# Side-chain chemistry at a minibinder's interface with DinB

The damage-inducible protein DinB from *Pedobacter* poses a mixed chemical problem. The site considered here combines aromatic and aliphatic side chains with histidines, charged residues and a hydroxyl-rich stretch of chain. A binder must cover the nonpolar surface while compensating the polar groups for the water it displaces.

Target sequence: MLKQFCKYNNWANSLLLDALKTNSRSLPESCIILFSHIVNAQKIWVCRISGTAPNIAVWQVNNLETCSMLLEESSNALSKIEYLEATDSPIIKYTTSTAGYFETSVNDILMHVFNHGTYHRAQIAKEMKLHNINPVNTDYIQFVRLQ

Starting minibinder, 94 residues: SRNFTLRELRGVAAQFKGPGKAYLKLVLKKFLAGISEADQKEVTAFAKKMEAAAKLPEAARDKALEKLQVEANNSPVLKSLMQTILDAFGGLDP

Computed backbone of the complex, before any changes:
Amino acid sequence: MLKQFCKYNNWANSLLLDALKTNSRSLPESCIILFSHIVNAQKIWVCRISGTAPNIAVWQVNNLETCSMLLEESSNALSKIEYLEATDSPIIKYTTSTAGYFETSVNDILMHVFNHGTYHRAQIAKEMKLHNINPVNTDYIQFVRLQ
Amino acid sequence: SRNFTLRELRGVAAQFKGPGKAYLKLVLKKFLAGISEADQKEVTAFAKKMEAAAKLPEAARDKALEKLQVEANNSPVLKSLMQTILDAFGGLDP
Repeated sequence: MLKQFCKYNNWANSLLLDALKTNSRSLPESCIILFSHIVNAQKIWVCRISGTAPNIAVWQVNNLETCSMLLEESSNALSKIEYLEATDSPIIKYTTSTAGYFETSVNDILMHVFNHGTYHRAQIAKEMKLHNINPVNTDYIQFVRLQ
Repeated sequence: SRNFTLRELRGVAAQFKGPGKAYLKLVLKKFLAGISEADQKEVTAFAKKMEAAAKLPEAARDKALEKLQVEANNSPVLKSLMQTILDAFGGLDP
């Protein structure tokens, strides 16, 4: 299930980024902020799983070119996590910026990343519609129908 | 209608001083436009206190946020503000 949802998440983000690029002249600031957040968070979580430093801030604002590079990097990293099909996954120990210590399984982290993407993509779709930009259909059932 | 935790106050306060401030300003602007003048005064005063608390050293910050937690939990418009911000940022930190 996680492998299929990872493919969906990568497809949905790629489709949305293409739409943002197509509409870049009229793009609301909120759309680039929220999409930046999606890719920033993906990199941060991938780095937590691999034990490396992400060297980015979760709410930093990126231009579309940087968003494209971060999406490609983080999407490829997510696709290569060996636990996507595993019934057991390791526990990741990490601390958040609010000084909270947590222990979370890789599988729960991956589910969070995919749900987090869906949450913020819905916000972006709403912002696009409010600014008379046609939002793209990133629903999971649309991904399934296109396969 | 629910009460907000100290952790939630911390998460919101962090947005007043960090890279999330640009988005927080947009969220606040929209929220303020939709409420009464009296409520705008209350929300603006609370937001200023949150920003000031966020700039405090860590030792003093939680104490200031505890007072703001009580203030927010006793005000319907501040509860609405807290929920609006948390929804906009997707809840607590990633």

All structures and changes in binding described here are computational predictions, not laboratory measurements.

Initially, the binder's second helix lies against target Ser30, Ile33, Leu34 and Trp59. Its fifth helix also meets Trp59 and forms backbone hydrogen bonds with target Tyr119 and Gln123, while its C-terminal loop reaches target Trp45, Arg48, Val58 and Thr96 to Thr98. Each round makes substitutions in the baseline, the best binder so far, and they are carried forward only if the variant outperforms it.

## The terminal loop and neighbouring helices

Round 1 combines p.Leu26Tyr and p.Pro94Ile. Leu26, in the second helix, rests on target Ser30; the terminal Pro94 lies against target Trp45 and Val58, its backbone hydrogen-bonded to Arg48. Predicted affinity is essentially unchanged, and the baseline stands. Tyr26 adds a hydrogen bond to target Glu127, while Ile94 adds contact with Ala41 and a backbone hydrogen bond to Ser97. Extra contacts evidently need not improve a design.

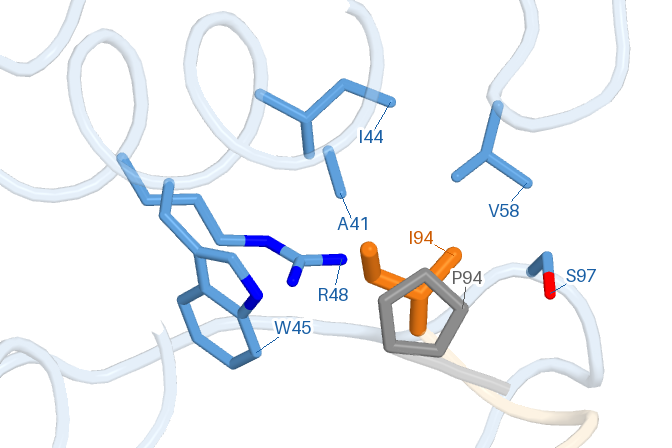
Substitution p.Pro94Ile near target Ala41, Trp45, Arg48 and Val58, with the old side chain gray, the new one orange and target residues blue. These views use one predicted model apiece and draw its polar contacts as dashes; some don't hold up in repeat predictions, and the text doesn't count them.

Round 2 makes p.Asp93Asn in the terminal loop, where the aspartate hydrogen-bonds to target Thr96, Ser97 and Thr98. The variant underperforms in silico, and its position on the target is uncertain. Asparagine is similar in size but neutral, with a donor in place of an acceptor, so the target's hydroxyl and backbone amide groups probably prefer the carboxylate.

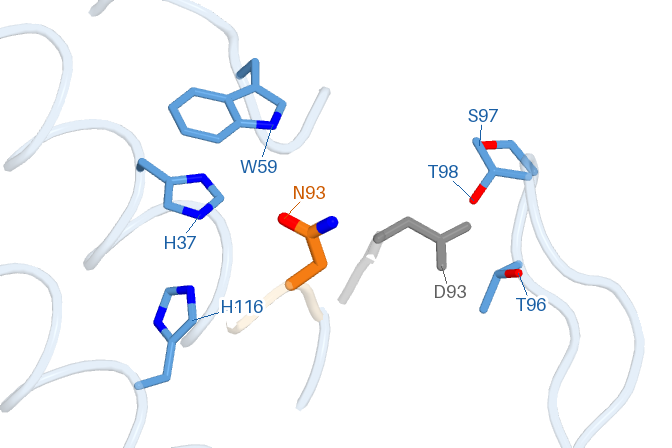
Substitution p.Asp93Asn beside target Thr96, Ser97 and Thr98.

Round 3 repeats p.Asp93Asn and adds p.Gly90Leu, at a loop glycine that only grazes target Tyr119 and His120. Predicted affinity decreases sharply, and no reliable complex emerges. The loss exceeds that from Asn93 alone, suggesting that leucine crowds the target or restricts a backbone conformation open to glycine.

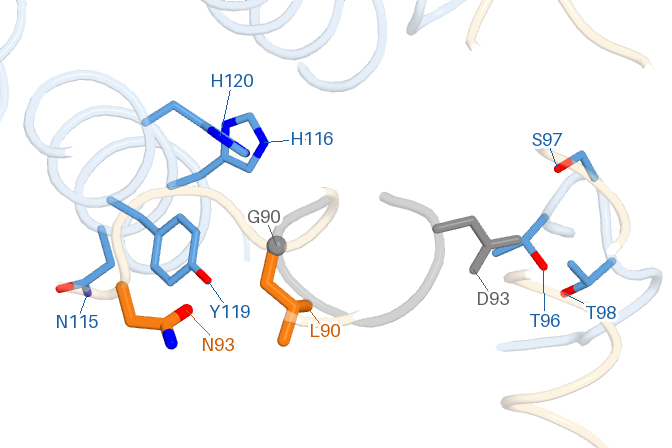
Substitutions p.Asp93Asn and p.Gly90Leu, laid onto the earlier design's pose, near target Thr96 to Thr98, Tyr119 and His120.

In round 4, p.Ala22Met alters a second-helix residue that brushes target Ile33, and p.Phe89Asn replaces a fifth-helix ring resting on target Trp59. The pair is expected to hurt considerably. The binder cannot be placed with confidence; loss of aromatic packing is a plausible cause, although the methionine may also contribute.

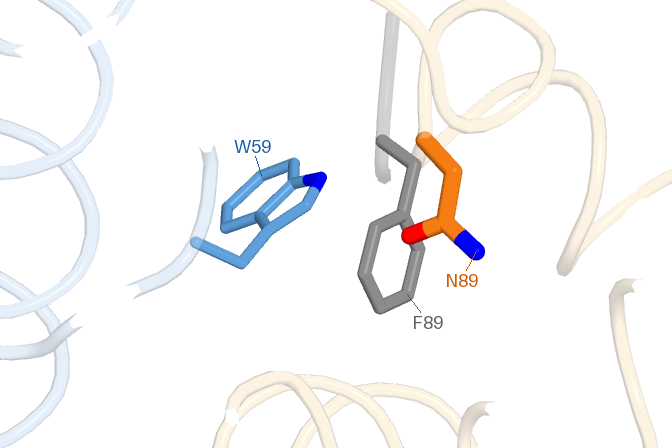
Substitution p.Phe89Asn next to target Trp59.

Round 5 introduces p.Asp93Met, again replacing the hydrogen-bonding partner of target Thr96, Ser97 and Thr98. Predicted affinity decreases, and the binding geometry is unresolved. A flexible, largely nonpolar side chain presumably cannot satisfy these polar groups.

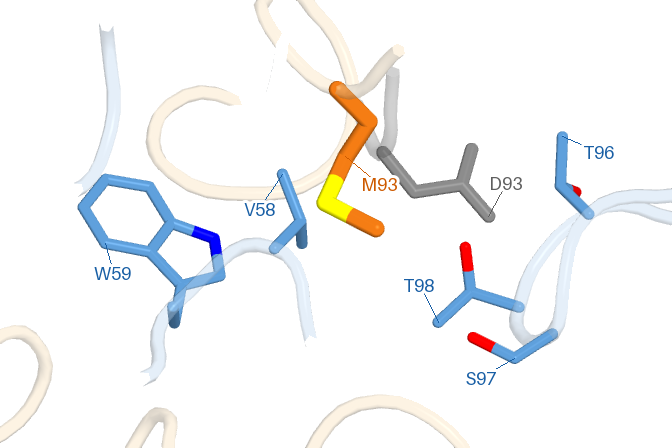
Substitution p.Asp93Met with target Val58, Trp59 and Thr96 to Thr98.

## The flanks of the second helix, and the loop

Round 6 tests p.Lys30Arg, at a second-helix lysine in marginal contact with target Leu130. This variant outperforms the starting design in silico and becomes the baseline. Arg30 forms a salt bridge with target Glu127, although binder Pro19 loses contact with Trp59. Arginine's longer reach and broad guanidinium group probably engage the carboxylate more readily than lysine's amine.

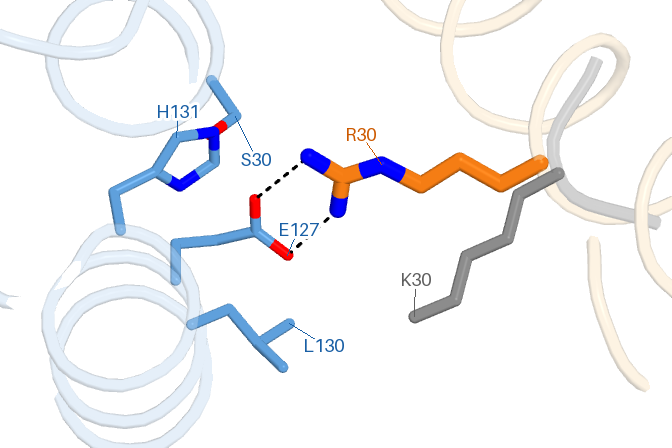
Substitution p.Lys30Arg near target Glu127, Leu130 and His131.

Round 7 makes p.Asp93Val; in this baseline the aspartate hydrogen-bonds to target Ser97 and touches Thr98. The substitution is expected to hurt. Val93 instead meets target Val58, and the binder shifts, gaining contacts with Ile33, His116 and Tyr119 but losing backbone hydrogen bonds from its own Asp87 and Ala88 to target Tyr119 and Gln123, respectively. The new contacts apparently do not repay the lost polar anchoring.

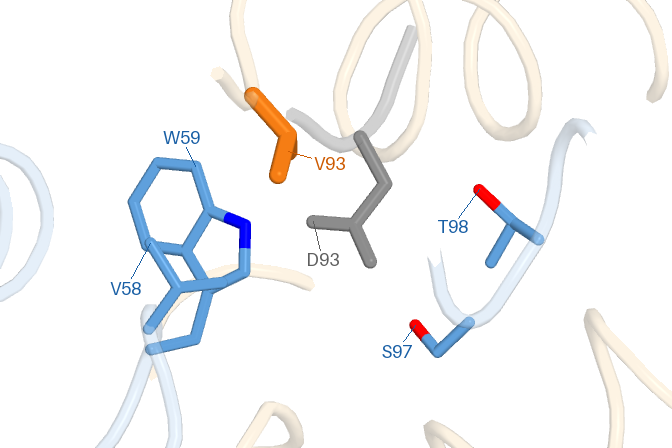
Substitution p.Asp93Val among target Val58, Trp59, Ser97 and Thr98.

Round 8 brings p.Pro19Trp to the second helix, where the proline now lies against target Ala57. The variant is about level with the baseline in silico and is not retained. Trp19 spreads across target Ala57, Trp59 and Gln60, but this wider coverage brings no evident benefit.

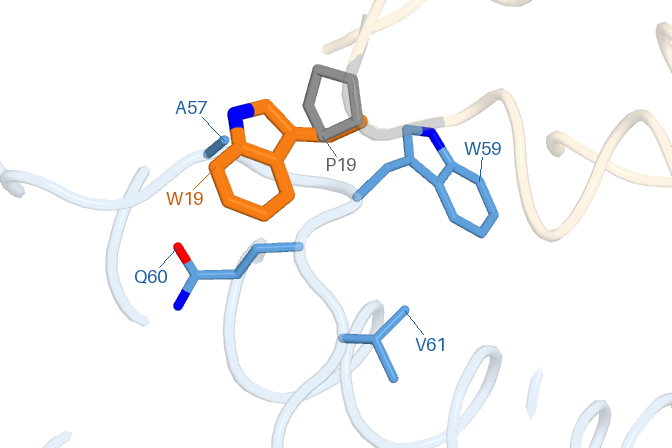
Substitution p.Pro19Trp alongside target Ala57, Trp59 and Gln60.

Round 9 pairs p.Arg30Glu with p.Pro94Glu. The arginine bridges to target Glu127, while the proline contacts Val58 and, through its backbone, Arg48. A large decrease in predicted affinity follows, with no dependable structure. Glu30 may repel target Glu127, and Glu94 may be costly to bury beside nonpolar residues, but the effects cannot be separated.

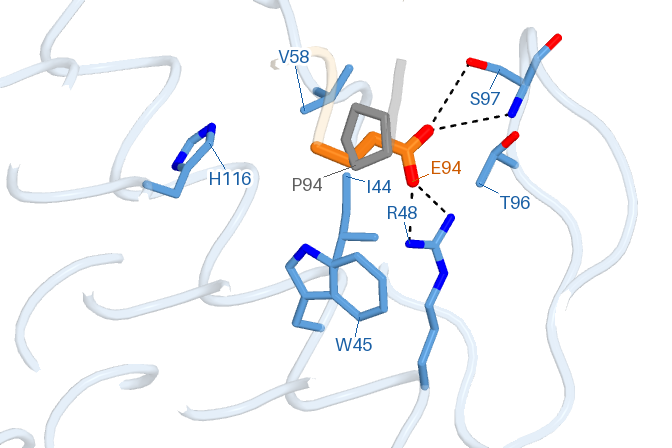
Substitution p.Pro94Glu near target Trp45, Arg48 and Val58.

In round 10, p.Ala22Arg replaces the alanine that scarcely reaches target Ile33. Predicted affinity increases, and Arg22 joins Arg30 in the baseline. The new side chain forms a salt bridge with target Glu29 and lies against Val61, while binder Pro19 moves from Ala57 back to Trp59. Arginine seems to suit this position by offering both a distant charge and an aliphatic stem.

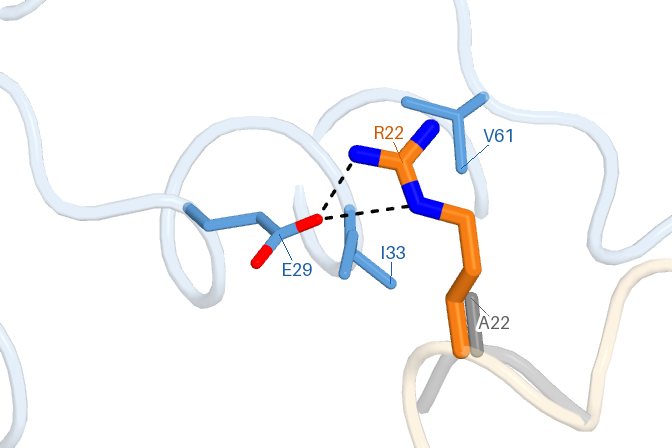
Substitution p.Ala22Arg with target Glu29, Ile33 and Val61.

## The contact face and its supporting helices

Round 11 combines p.Leu26Ser and p.Gly90Leu. Leu26 now covers target Glu29 and Ser30, and Gly90 sits at the fringe of Tyr119 and His120. The variant underperforms badly in silico and has no trustworthy placement. The result agrees with the earlier penalty for Leu90, although shrinking position 26 to a polar serine could also sacrifice packing.

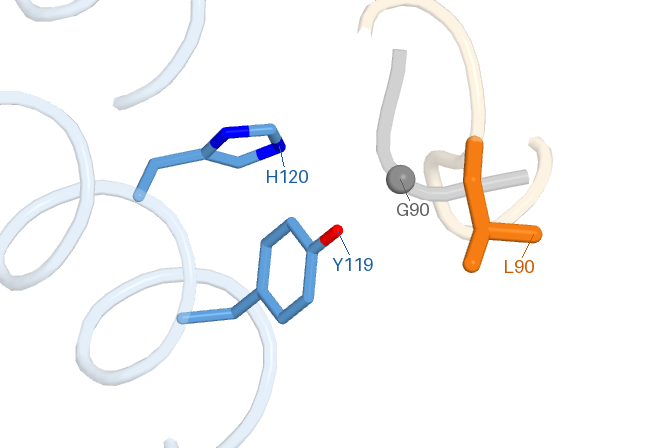
Substitution p.Gly90Leu beside target Tyr119 and His120.

Round 12 makes p.Val12Ala in the first helix, at a residue without persistent target contact. The change is expected to hurt. Ala12 likewise stays clear of the target, so contacts do not explain the result; the valine may support the binder's own fold.

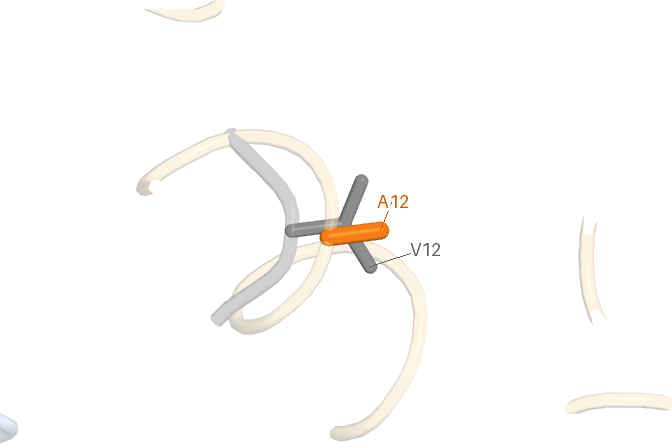
Substitution p.Val12Ala, with no target residue close enough to be drawn.

## The C-terminus and the second helix

Round 13 introduces p.Leu92Phe and p.Pro94Lys into the terminal loop, where Leu92 skims target Thr98 and Pro94 rests on Val58. Together they are expected to help, and both enter the baseline. Phe92 has no lasting target contact, whereas Lys94 lies against target His116 and restores the backbone hydrogen bond to Arg48. A more flexible terminus may settle better, but an indirect effect of Phe92 is also possible.

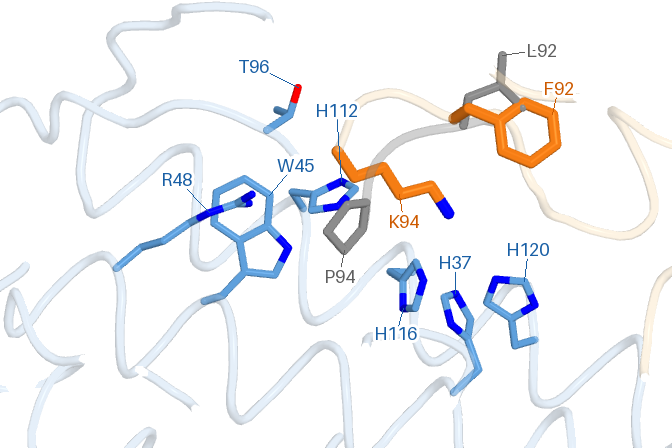
Substitutions p.Pro94Lys and p.Leu92Phe near target Trp45, Arg48, Thr96 and His116.

Round 14 couples p.Arg30Asp, at the salt bridge to target Glu127, with p.Val43Ala, at a third-helix position outside the interface. Predicted affinity decreases steeply. Neither new residue holds a target contact. Replacing the bridge with a like charge is a likely cause, perhaps compounded by looser packing within the binder.

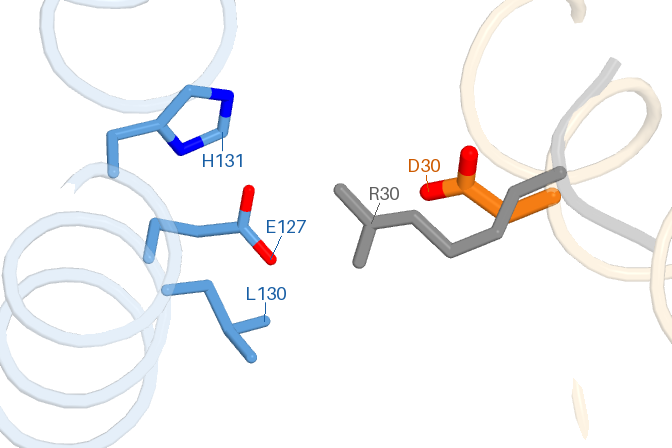
Substitution p.Arg30Asp with target Glu127, Leu130 and His131.

Round 15 makes p.Arg30His and p.Asp93Ser. In the baseline, Arg30 pairs with target Glu127, while Asp93 hydrogen-bonds to Thr96 and Thr98 and touches Phe102. The variant underperforms by a wide margin in silico, leaving its orientation uncertain. Both replacements are shorter and largely uncharged, so both polar anchors may be weakened.

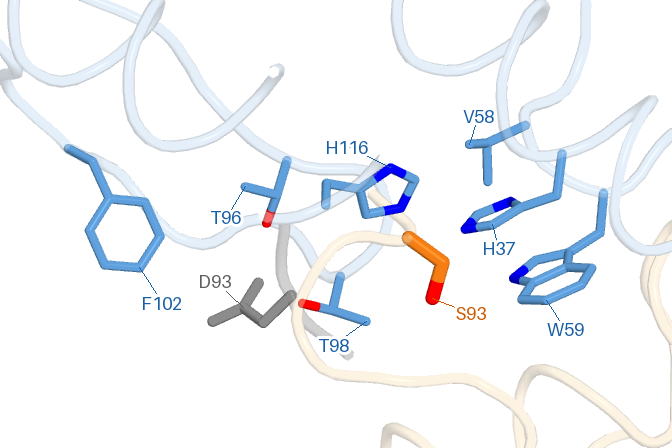
Substitution p.Asp93Ser, laid onto the earlier design's pose, near target Thr96, Thr98 and Phe102.

Round 16 combines p.Arg30Asp with p.Lys94Pro, replacing the partner of target Glu127 and the lysine that meets Arg48 and His116. Predicted affinity decreases. Asp30 finds no stable partner, while Pro94 nestles against target Ala41, Ile44, Trp45 and Val58, with backbone hydrogen bonds to Trp45 and His112. These contacts apparently fail to offset the lost salt bridge.

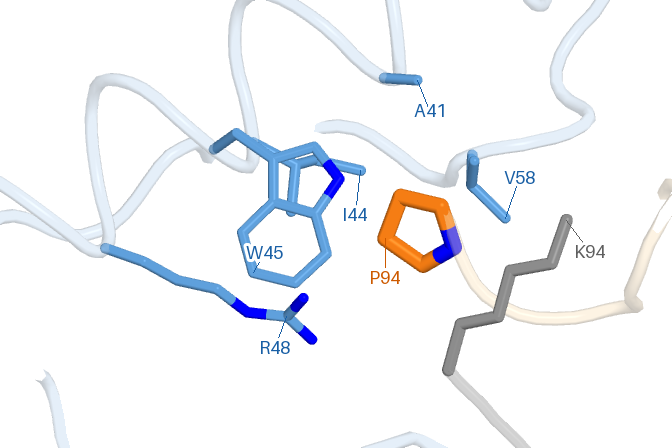
Substitution p.Lys94Pro, with the old binder laid onto the new pose, among target Ala41, Ile44, Trp45 and Val58.

Round 17 pairs p.Leu26Ile, at the contact with target Glu29 and Ser30, with p.Lys94Trp, at the contact with Arg48 and His116. The variant outperforms the baseline in silico and replaces it. Ile26 keeps the leucine's partners. Trp94 fits against target His37, Ala41, Trp45, Val58 and His116, with backbone hydrogen bonds to Arg48 and Ser97, and binder Asp93 regains bonds to Ser97 and the Thr98 backbone. The indole plausibly fills this ring-lined pocket and steadies the loop, although its contribution is not isolated from that of Ile26.

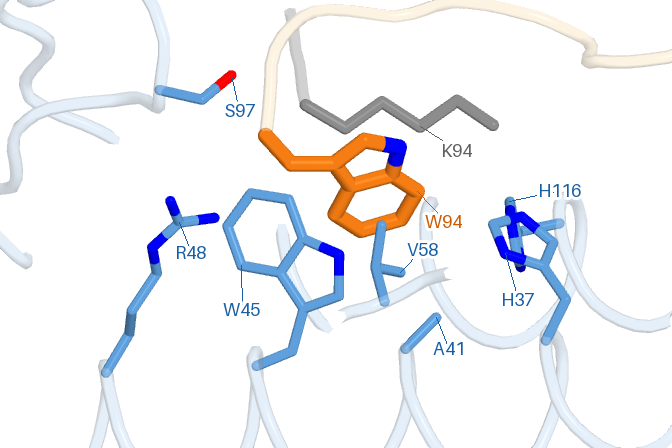
Substitution p.Lys94Trp among target His37, Ala41, Trp45, Val58 and His116.

## The interface as a whole

The round 17 design is the best overall, with predicted affinity far above that of the start and a confidently modelled interface. It carries p.Ala22Arg, p.Leu26Ile, p.Lys30Arg, p.Leu92Phe and p.Pro94Trp.

Final sequence: SRNFTLRELRGVAAQFKGPGKRYLKIVLKRFLAGISEADQKEVTAFAKKMEAAAKLPEAARDKALEKLQVEANNSPVLKSLMQTILDAFGGFDW

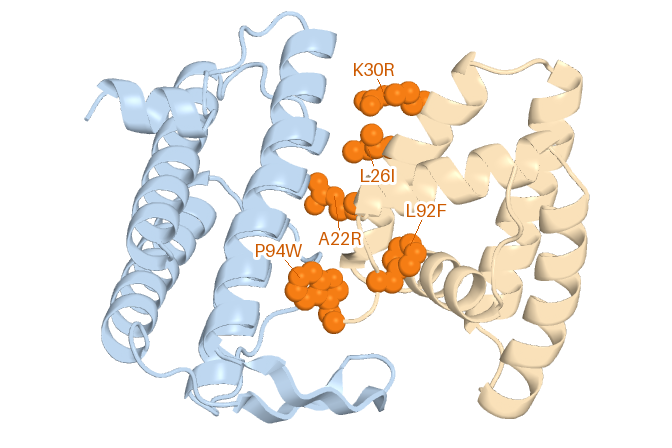
The final complex, with the target pale blue, the binder pale orange and side chains that differ from the start as orange spheres.

Along the binder's second helix, the predictions favor arginines at positions 22 and 30, opposite target Glu29 and Glu127; each is supported by a single substitution. Between them, the best designs keep an aliphatic residue at 26 and Tyr23 against target Ile33, Leu34 and Trp59. Binder Pro19 and Phe89 complete the cover over Trp59, and the backbone at 87 and 88 holds target Tyr119 and Gln123, although Tyr23 and Phe89 are never tested alone.

In the terminal loop, the predictions favor aspartate at 93 for target Thr96, Ser97 and Thr98, and glycine over leucine at 90. Tryptophan at 94 is favored in combination with Ile26, and Phe92 is retained without a clear role.

The predictions disfavor neutral replacements for Asp93 and trimming Val12 to alanine. On the weaker evidence of paired substitutions, they also disfavor acidic residues or histidine at 30, glutamate at 94, and small polar residues at 26 or 89. Added contact alone, as with Trp19, is not expected to help: the site appears to want nonpolar packing held between well-matched charges and hydrogen bonds.